The target was a DUF2846 domain-containing protein from Massilia.

Target sequence: MPSFRYLLSPLAACVLLSGCLMNSTRALPTGGAPNFWRAVVVYGIGVEGNREAQGLSVHLEQYSLADQAITGGCLFYNRTEASILSAPGQVQYVAFDVPAGSYAYGRINDAPPGKATAFIAPAGHTVYLGDFIYNREKRMELRRDLKTFEQARKQALPDLKDEITLAETQTVAQPRPFLCAP

Starting minibinder sequence: GPVWRVPYVSSLEELEEVLRENGFRSLDDFIETIKRVYGVKEVKMIPKPDMFGRIDYFFIPIR

Computed backbone of the complex, before any changes:
Amino acid sequence: MPSFRYLLSPLAACVLLSGCLMNSTRALPTGGAPNFWRAVVVYGIGVEGNREAQGLSVHLEQYSLADQAITGGCLFYNRTEASILSAPGQVQYVAFDVPAGSYAYGRINDAPPGKATAFIAPAGHTVYLGDFIYNREKRMELRRDLKTFEQARKQALPDLKDEITLAETQTVAQPRPFLCAP
Amino acid sequence: GPVWRVPYVSSLEELEEVLRENGFRSLDDFIETIKRVYGVKEVKMIPKPDMFGRIDYFFIPIR
């Protein structure tokens, strides 16, 4: 009986069943920094005057500026995800180690119809995207105040020591969902 | 198992639109198609929502 062929089957099954292997973004490890082909993105998430935020999260999707669409497909799909854990009125800050490129968020309150914001995350850099705030009108507001972030940074992200700049942005076509067959 | 996914959906209307773009007449047509392809009587539709109405939908054929 060919025992070595038996060992390869379980490994292949594990890869096919693991969605985590298909996402190359990850929470920034303690003491981590961007390397040559990757970036660090930092953003805030929060809720104002509202107790309905439990179980809510913010996604950013890797985005192709050339194609005006989410990068990848059903087998490779880079996105960040951060759930709101803070009490109303507090901003939670998160940092992700990501493939360099652009990352988009769909509907921000001020966006023109059919448009969204892409944030540029250059290789070897750490960038602050802004604070994504679910406001009192129950709409997503993006606040891009680097000074406010720098005041909070030491307490919120004490291990992040890199120089951080405000990410450049572009107006892009709104990200669209897609169908994935098995 | 054979799981069909539609990530990054903001509403049921958008889910229907994506399915129509992929050749299905409706959400119901999509579910019936999965039943037919896998020979099952039930398809479980599992939503995984985020804070701002973005939902990843998973469709699982049930024996």
């Amino acid at each position: 009986m060919p025992s070595f062929r038996y060992l390869l089957s379980p490994l292949a099954a594990c890869v096919l069943l693991s969605g985590c292997l298909m996402n190359s973004t990850r929470a920034l490890p303690t003491g981590g920094a961007p390397n040559f082909w990757r970036a660090v993105v930092v953003y805030g998430i929060g809720v104002e005057g509202n107790r309905e935020a439990q179980g809510l999260s913010v996604h950013l999707e890797q985005y192709s500026l050339a194609d005006q669409a989410i990068t990848g497909g059903c087998l490779f799909y880079n996105r960040t995800e951060a759930s709101i854990l803070s009490a109303p009125g507090q901003v939670q800050y998160v940092a992700f180690d990501v493939p360099a490129g652009s990352y988009a968020y769909g509907r921000i309150n001020d966006a023109p119809p059919g448009k969204a914001t892409a944030f540029i995350a250059p290789a070897g850099h750490t960038v602050y995207l802004g604070d994504f705030i679910y406001n009192r009108e129950k709409r997503m507001e993006l606040r891009r105040d680097l000074k406010t972030f720098e005041q909070a940074r030491k307490q919120a992200l004490p291990d992040l020591k890199d120089e951080i700049t405000l990410a450049e942005t572009q107006t892009v076509a709104q990200p669209r969902p897609f169908l994935c067959a098995p | 198992g054979p799981v069909w996914r539609v990530p990054y959906v903001s509403s049921l209307e958008e889910l229907e639109e994506v399915l129509r773009e992929n050749g299905f007449r409706s959400l119901d047509d999509f579910i019936e198609t999965i039943k037919r392809v896998y020979g099952v009587k039930e398809v479980k539709m599992i939503p995984k929502p985020d804070m701002f109405g973005r939902i990843d939908y998973f469709f699982i054929p049930i024996r």

Every structure and binding outcome described here was computed rather than measured.

## Mutant 1

The p.Pro2Tyr + p.Pro7Tyr mutant was predicted to associate with the target far more readily than the starting design, and became the baseline. In the binder's first strand, Pro7 had rested against target Phe178. Tyr7 kept that contact, reached target Leu21, Tyr77 and Cys180, and formed a backbone hydrogen bond with Phe178, plausibly using the amide hydrogen that proline lacks. Binder Tyr2 only grazed target Pro182, where Pro2 had packed. Position 7 seemed the likelier contributor, although the mutations were not separated.

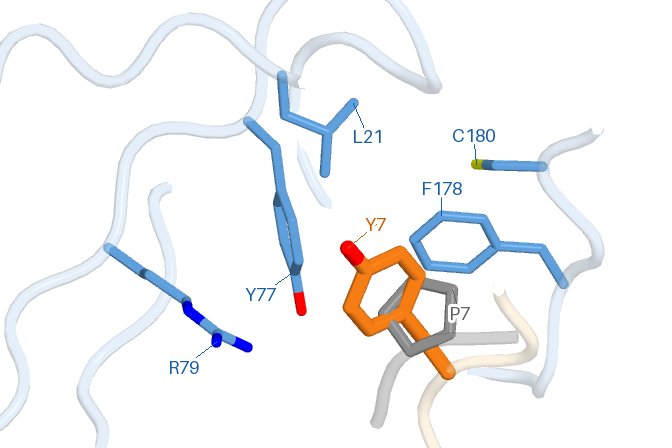
The p.Pro7Tyr site, with the old side chain gray, the new one orange, and target Leu21, Tyr77, Arg79, Phe178 and Cys180 blue. Each close-up shows one of several predicted models, with close polar atoms joined by dashes; the text follows the consensus of the predictions, so the two can differ.

## Mutant 2

Swapping in p.Tyr8Leu gave a stronger predicted binder, and the mutation was kept. The loop tyrosine had lain against target Glu61, Ile70, Gly106 and Pro175, whereas leucine merely brushed Glu61, Tyr77, Arg79 and the stretch from Pro175 to Phe178. Elsewhere, binder Met51 gained contact with target Val58. A smaller nonpolar side chain may have let the surrounding interface settle better.

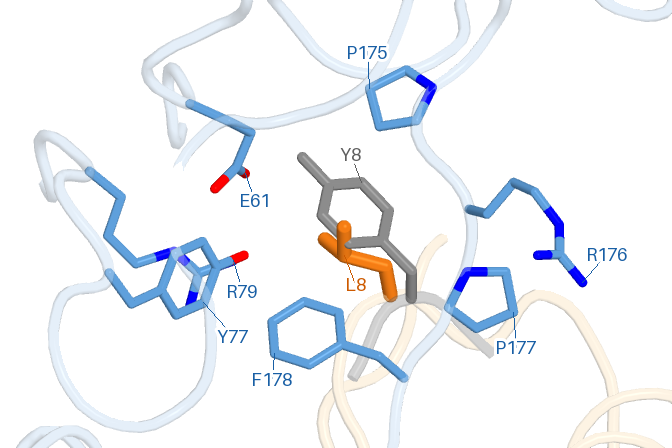
The p.Tyr8Leu site beside target Glu61, Tyr77, Arg79 and Pro175 through Phe178.

## Mutant 3

With p.Ile62Val, the binder's modelled grip stayed about the same, so the baseline stood. Neither side chain made a lasting target contact from this loop near the C terminus, which probably explained why losing one carbon mattered so little.

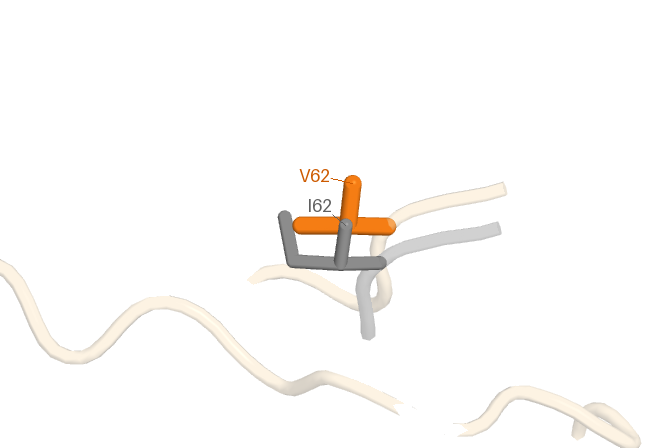
The p.Ile62Val site, with no target residue near enough to draw.

## Mutant 4

The p.Trp4Leu mutant looked like a worse binder than the baseline in the prediction and was dropped. Both side chains met target Ala181 and Pro182 from the first strand, and binder Tyr2 even gained packing against Pro182. I suspect the broad indole covered this end of the target better than leucine could.

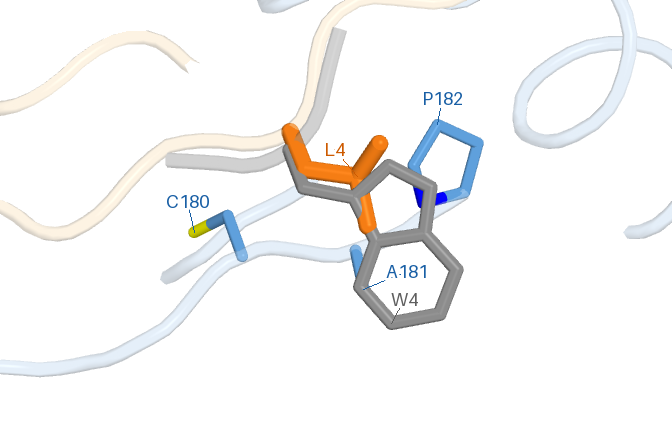
The p.Trp4Leu site with target Cys180, Ala181 and Pro182.

## Mutant 5

For p.Phe24Trp + p.Phe58Leu, the computed verdict was an equivalent binder, and neither mutation was retained. Binder Trp24 reached from its loop to pack against target Leu179, which Phe24 had only skimmed. Position 58, in the binder's third strand, had no steady target partner either way. Binder Val9 gained contact with target Pro177 while binder Val18 lost target Phe178, so gains and losses may have cancelled.

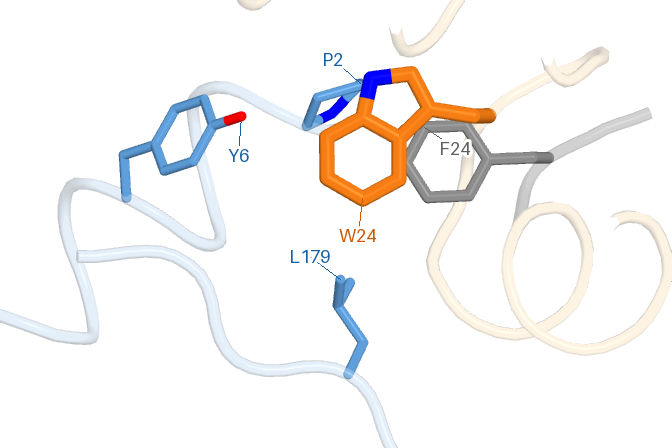
The p.Phe24Trp site with target Pro2, Tyr6 and Leu179.

## Mutant 6

The p.Arg5Lys + p.Asn22Thr mutant was expected to associate about as readily as the baseline, which stayed in place. In the first strand, lysine lost arginine's hydrogen bond to the backbone of target Gly19 but preserved the main-chain pairing with target Cys180. In the binder's first helix, Thr22 contacted target Leu179 as Asn22 had. The Gly19 bond therefore appeared dispensable.

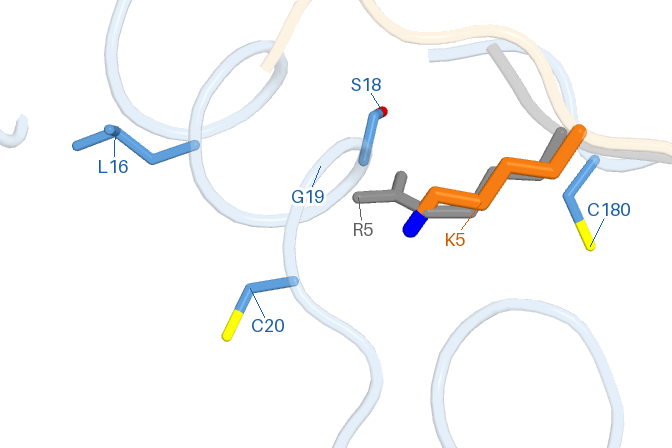
The p.Arg5Lys site with target Leu16, Ser18, Gly19, Cys20 and Cys180.

## Mutant 7

Introducing p.Val18Ile left predicted binding much like the baseline's, and valine stayed. From the first helix, valine had touched target Pro177 and Phe178, while isoleucine held only Pro177. The extra bulk apparently bought nothing.

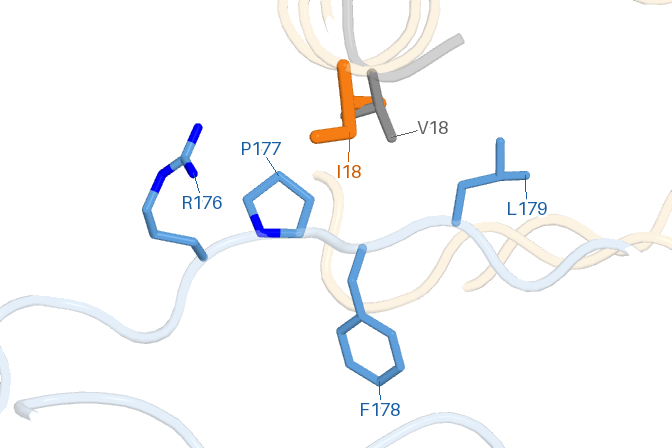
The p.Val18Ile site alongside target Arg176 through Leu179.

## Mutant 8

With p.Leu8Lys, the binder was predicted to grip the target less well, so leucine remained. Lysine replaced leucine's scattered light contacts with packing and a salt bridge to target Glu61, and binder Val9 gained contact with target Pro177. Stripping water from the charged group may have cost more than the bridge repaid. Tyrosine had also engaged Glu61 closely from this loop and fared worse than leucine.

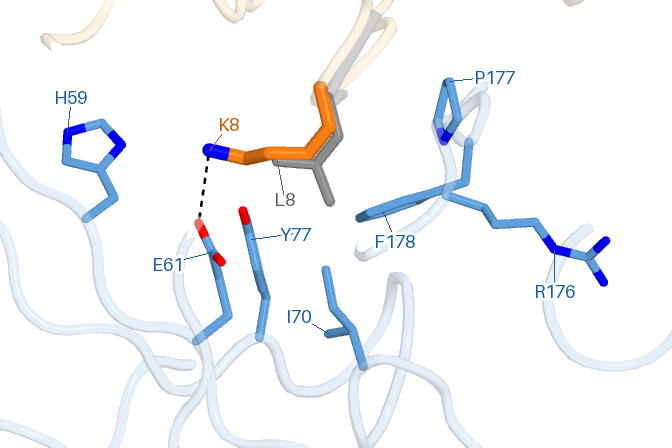
The p.Leu8Lys site with target His59, Glu61, Ile70, Tyr77 and Arg176 through Phe178.

## Mutant 9

The computed verdict on p.Asn22Glu + p.Phe30Tyr was a severely impaired binder, and both mutations were discarded. These positions, in the first and second helices, contacted target Leu179 before and after. Binder Val18 lost target Phe178 and binder Val9 gained target Pro177, but that exchange had also occurred in mutant 5 without a net penalty. More likely, a charge or hydroxyl was unwelcome around the nonpolar Leu179, though neither mutation could be blamed individually.

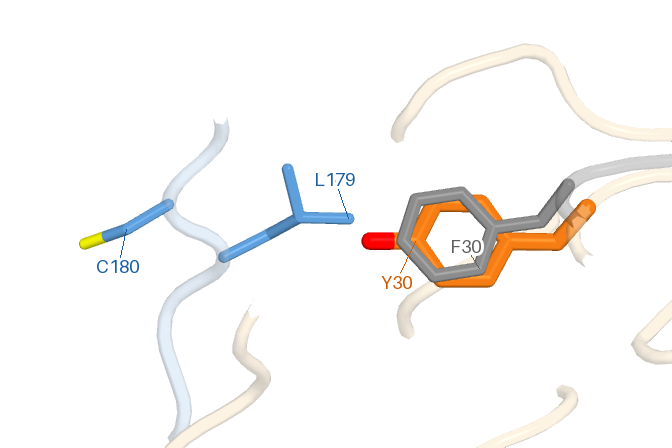
The p.Phe30Tyr site with target Leu179 and Cys180.

## Mutant 10

In the model, p.Val9Asp looked like a far worse binder than the baseline and was rejected. The loop valine had made only glancing contact with target Pro177. The mutant could not be placed reliably on the target, so its contacts offered no explanation. A carboxylate might have disturbed nonpolar packing or the binder's own fold.

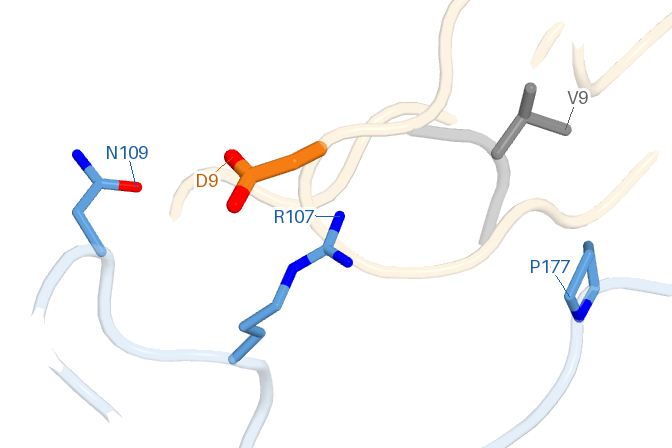
The p.Val9Asp mutant laid onto the baseline's pose, with target Arg107, Asn109 and Pro177.

## Mutant 11

The p.Asp50Asn mutant was predicted to associate less readily than the baseline and was set aside. Aspartate, in the second strand, had lightly touched target Leu56, Ser57 and His59, while asparagine packed against His59 and hydrogen-bonded to it. These contacts did not explain the loss; perhaps the negative charge itself was useful.

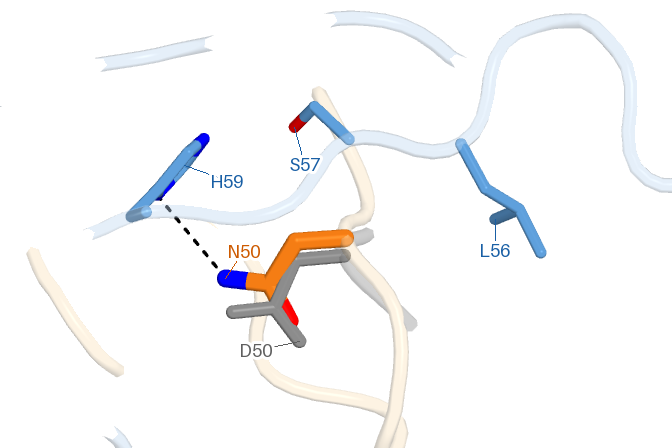
The p.Asp50Asn site with target Leu56, Ser57 and His59.

## Mutant 12

Swapping in p.Asp56Leu produced a weaker predicted binder, so aspartate was retained. It had formed a salt bridge from the third strand to target Arg79, whereas leucine found no stable partner. New packing between binder Leu8 and target Phe178 apparently could not make up for the lost charge pair.

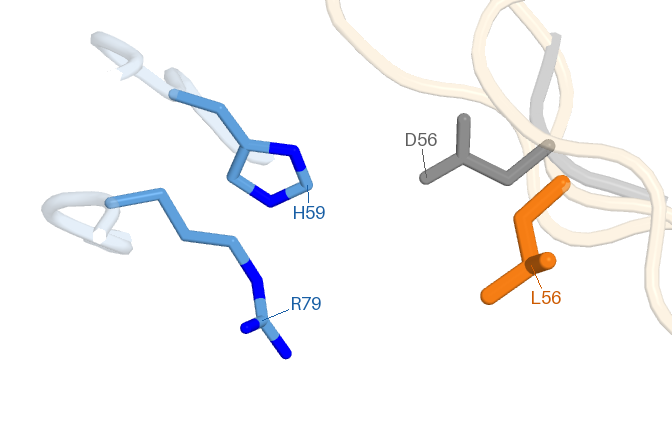
The p.Asp56Leu site with target His59 and Arg79.

## Mutant 13

With p.Phe52Thr + p.Arg54Tyr, the computed grip was about the same, and the baseline held. The binder's loop residue Phe52 had contacted target Tyr105, Gly106 and Met140; threonine kept only Tyr105. In the third strand, binder Arg54 had formed a salt bridge with target Glu61 while sitting near the like charge of target Arg79. Tyrosine shed both interactions, preserved packing against target Gly106 and hydrogen-bonded to target Gln174. A benefit at position 54 may have masked a loss at 52.

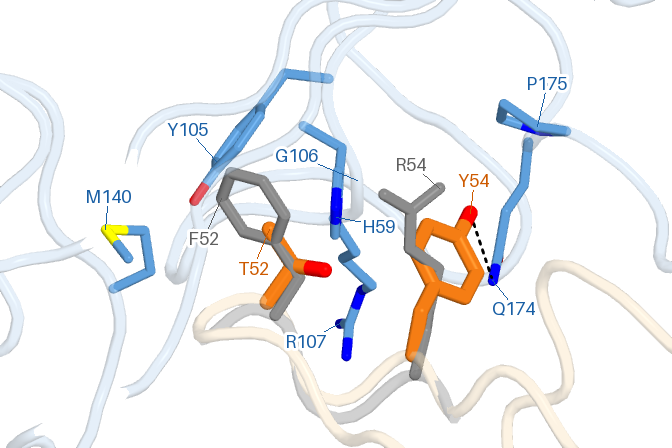
The p.Phe52Thr + p.Arg54Tyr sites, with target residues including Tyr105, Gly106, Met140 and Gln174.

## Mutant 14

The p.Tyr7Ser mutant, as modelled, looked like a poorer binder than the baseline, so tyrosine stayed in the first strand. Serine preserved both the backbone hydrogen bond and the packing with target Phe178, but lost target Tyr77 and Cys180. Binder Arg5, Leu8 and Val9 picked up contacts with target Cys180, Phe178 and Pro177, respectively, without making up the difference. The aromatic ring therefore seemed to contribute something beyond the main-chain pairing.

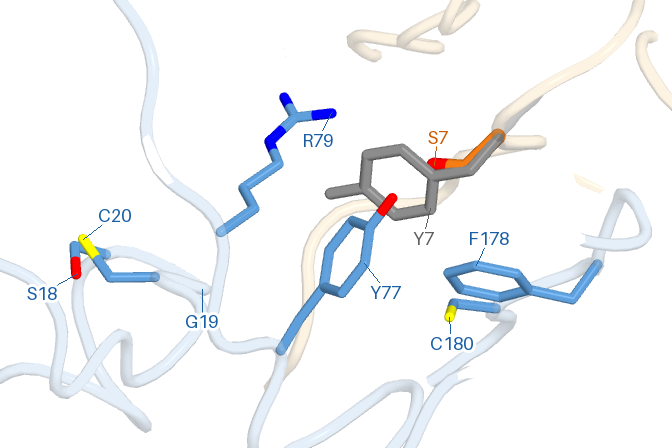
The p.Tyr7Ser site, with target residues including Tyr77, Arg79, Phe178 and Cys180.

## Mutant 15

For p.Arg54Gln, the predicted verdict was an improved binder, and it became the baseline. Glutamine gave up the salt bridge to target Glu61 and only grazed target Gly106 and Arg107, but it removed the positive charge beside target Arg79. Binder Phe52 also gained contact with target Ile108. Relieving repulsion while keeping that phenylalanine seemed a reasonable explanation, consistent with mutant 13.

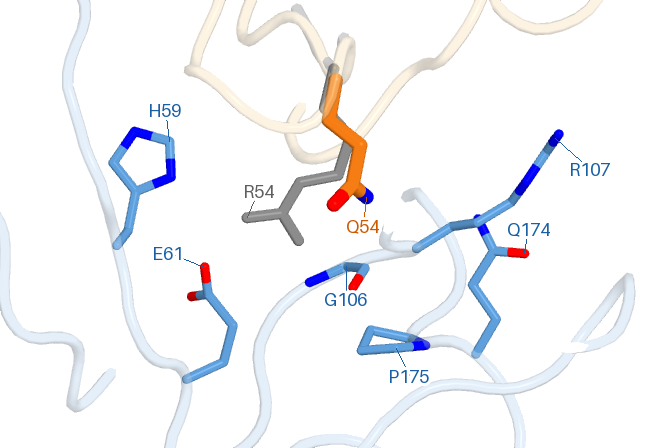
The p.Arg54Gln site with target His59, Glu61, Gly106, Arg107, Gln174 and Pro175.

## What the predictions favored

The best design carried p.Pro2Tyr + p.Pro7Tyr + p.Tyr8Leu + p.Arg54Gln. It was predicted to bind far better than the starting design, with a confidently modelled interface.

Final sequence: GYVWRVYLVSSLEELEEVLRENGFRSLDDFIETIKRVYGVKEVKMIPKPDMFGQIDYFFIPIR

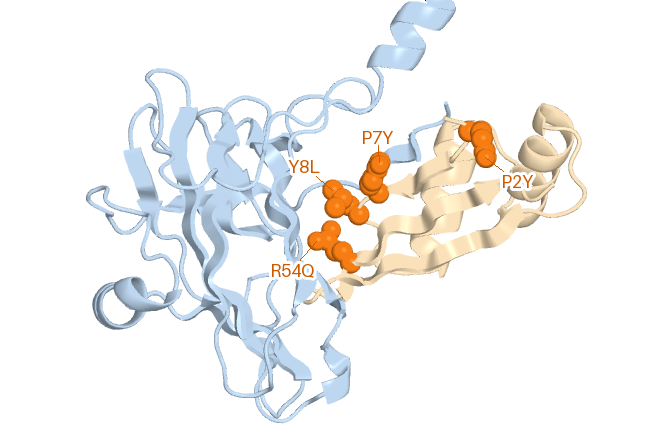
The final complex, with the target pale blue, the binder pale orange and the mutated side chains as orange spheres.

The predictions favored a binder strand pairing with the backbone of target Phe178 and Cys180, with large aromatics at binder positions 4 and 7. Binder Glu14, Val18, Asn22 and Phe30 covered target Pro177 through Leu179, while the hydrophobic binder residues Met51 and Phe52 occupied a second patch around target Val58, Tyr105 and Met140. Binder Glu21, Lys48 and Asp56 paired with target Arg176, Glu81 and Arg79, respectively, though only the last bridge was tested.

Within the binder, the models preferred a medium-sized nonpolar residue at 8, neutral glutamine at 54, and aspartates at 50 and 56. They argued against shrinking the aromatics at 4 or 7, putting lysine at 8 or aspartate at 9, and making 22 and 30 more polar together.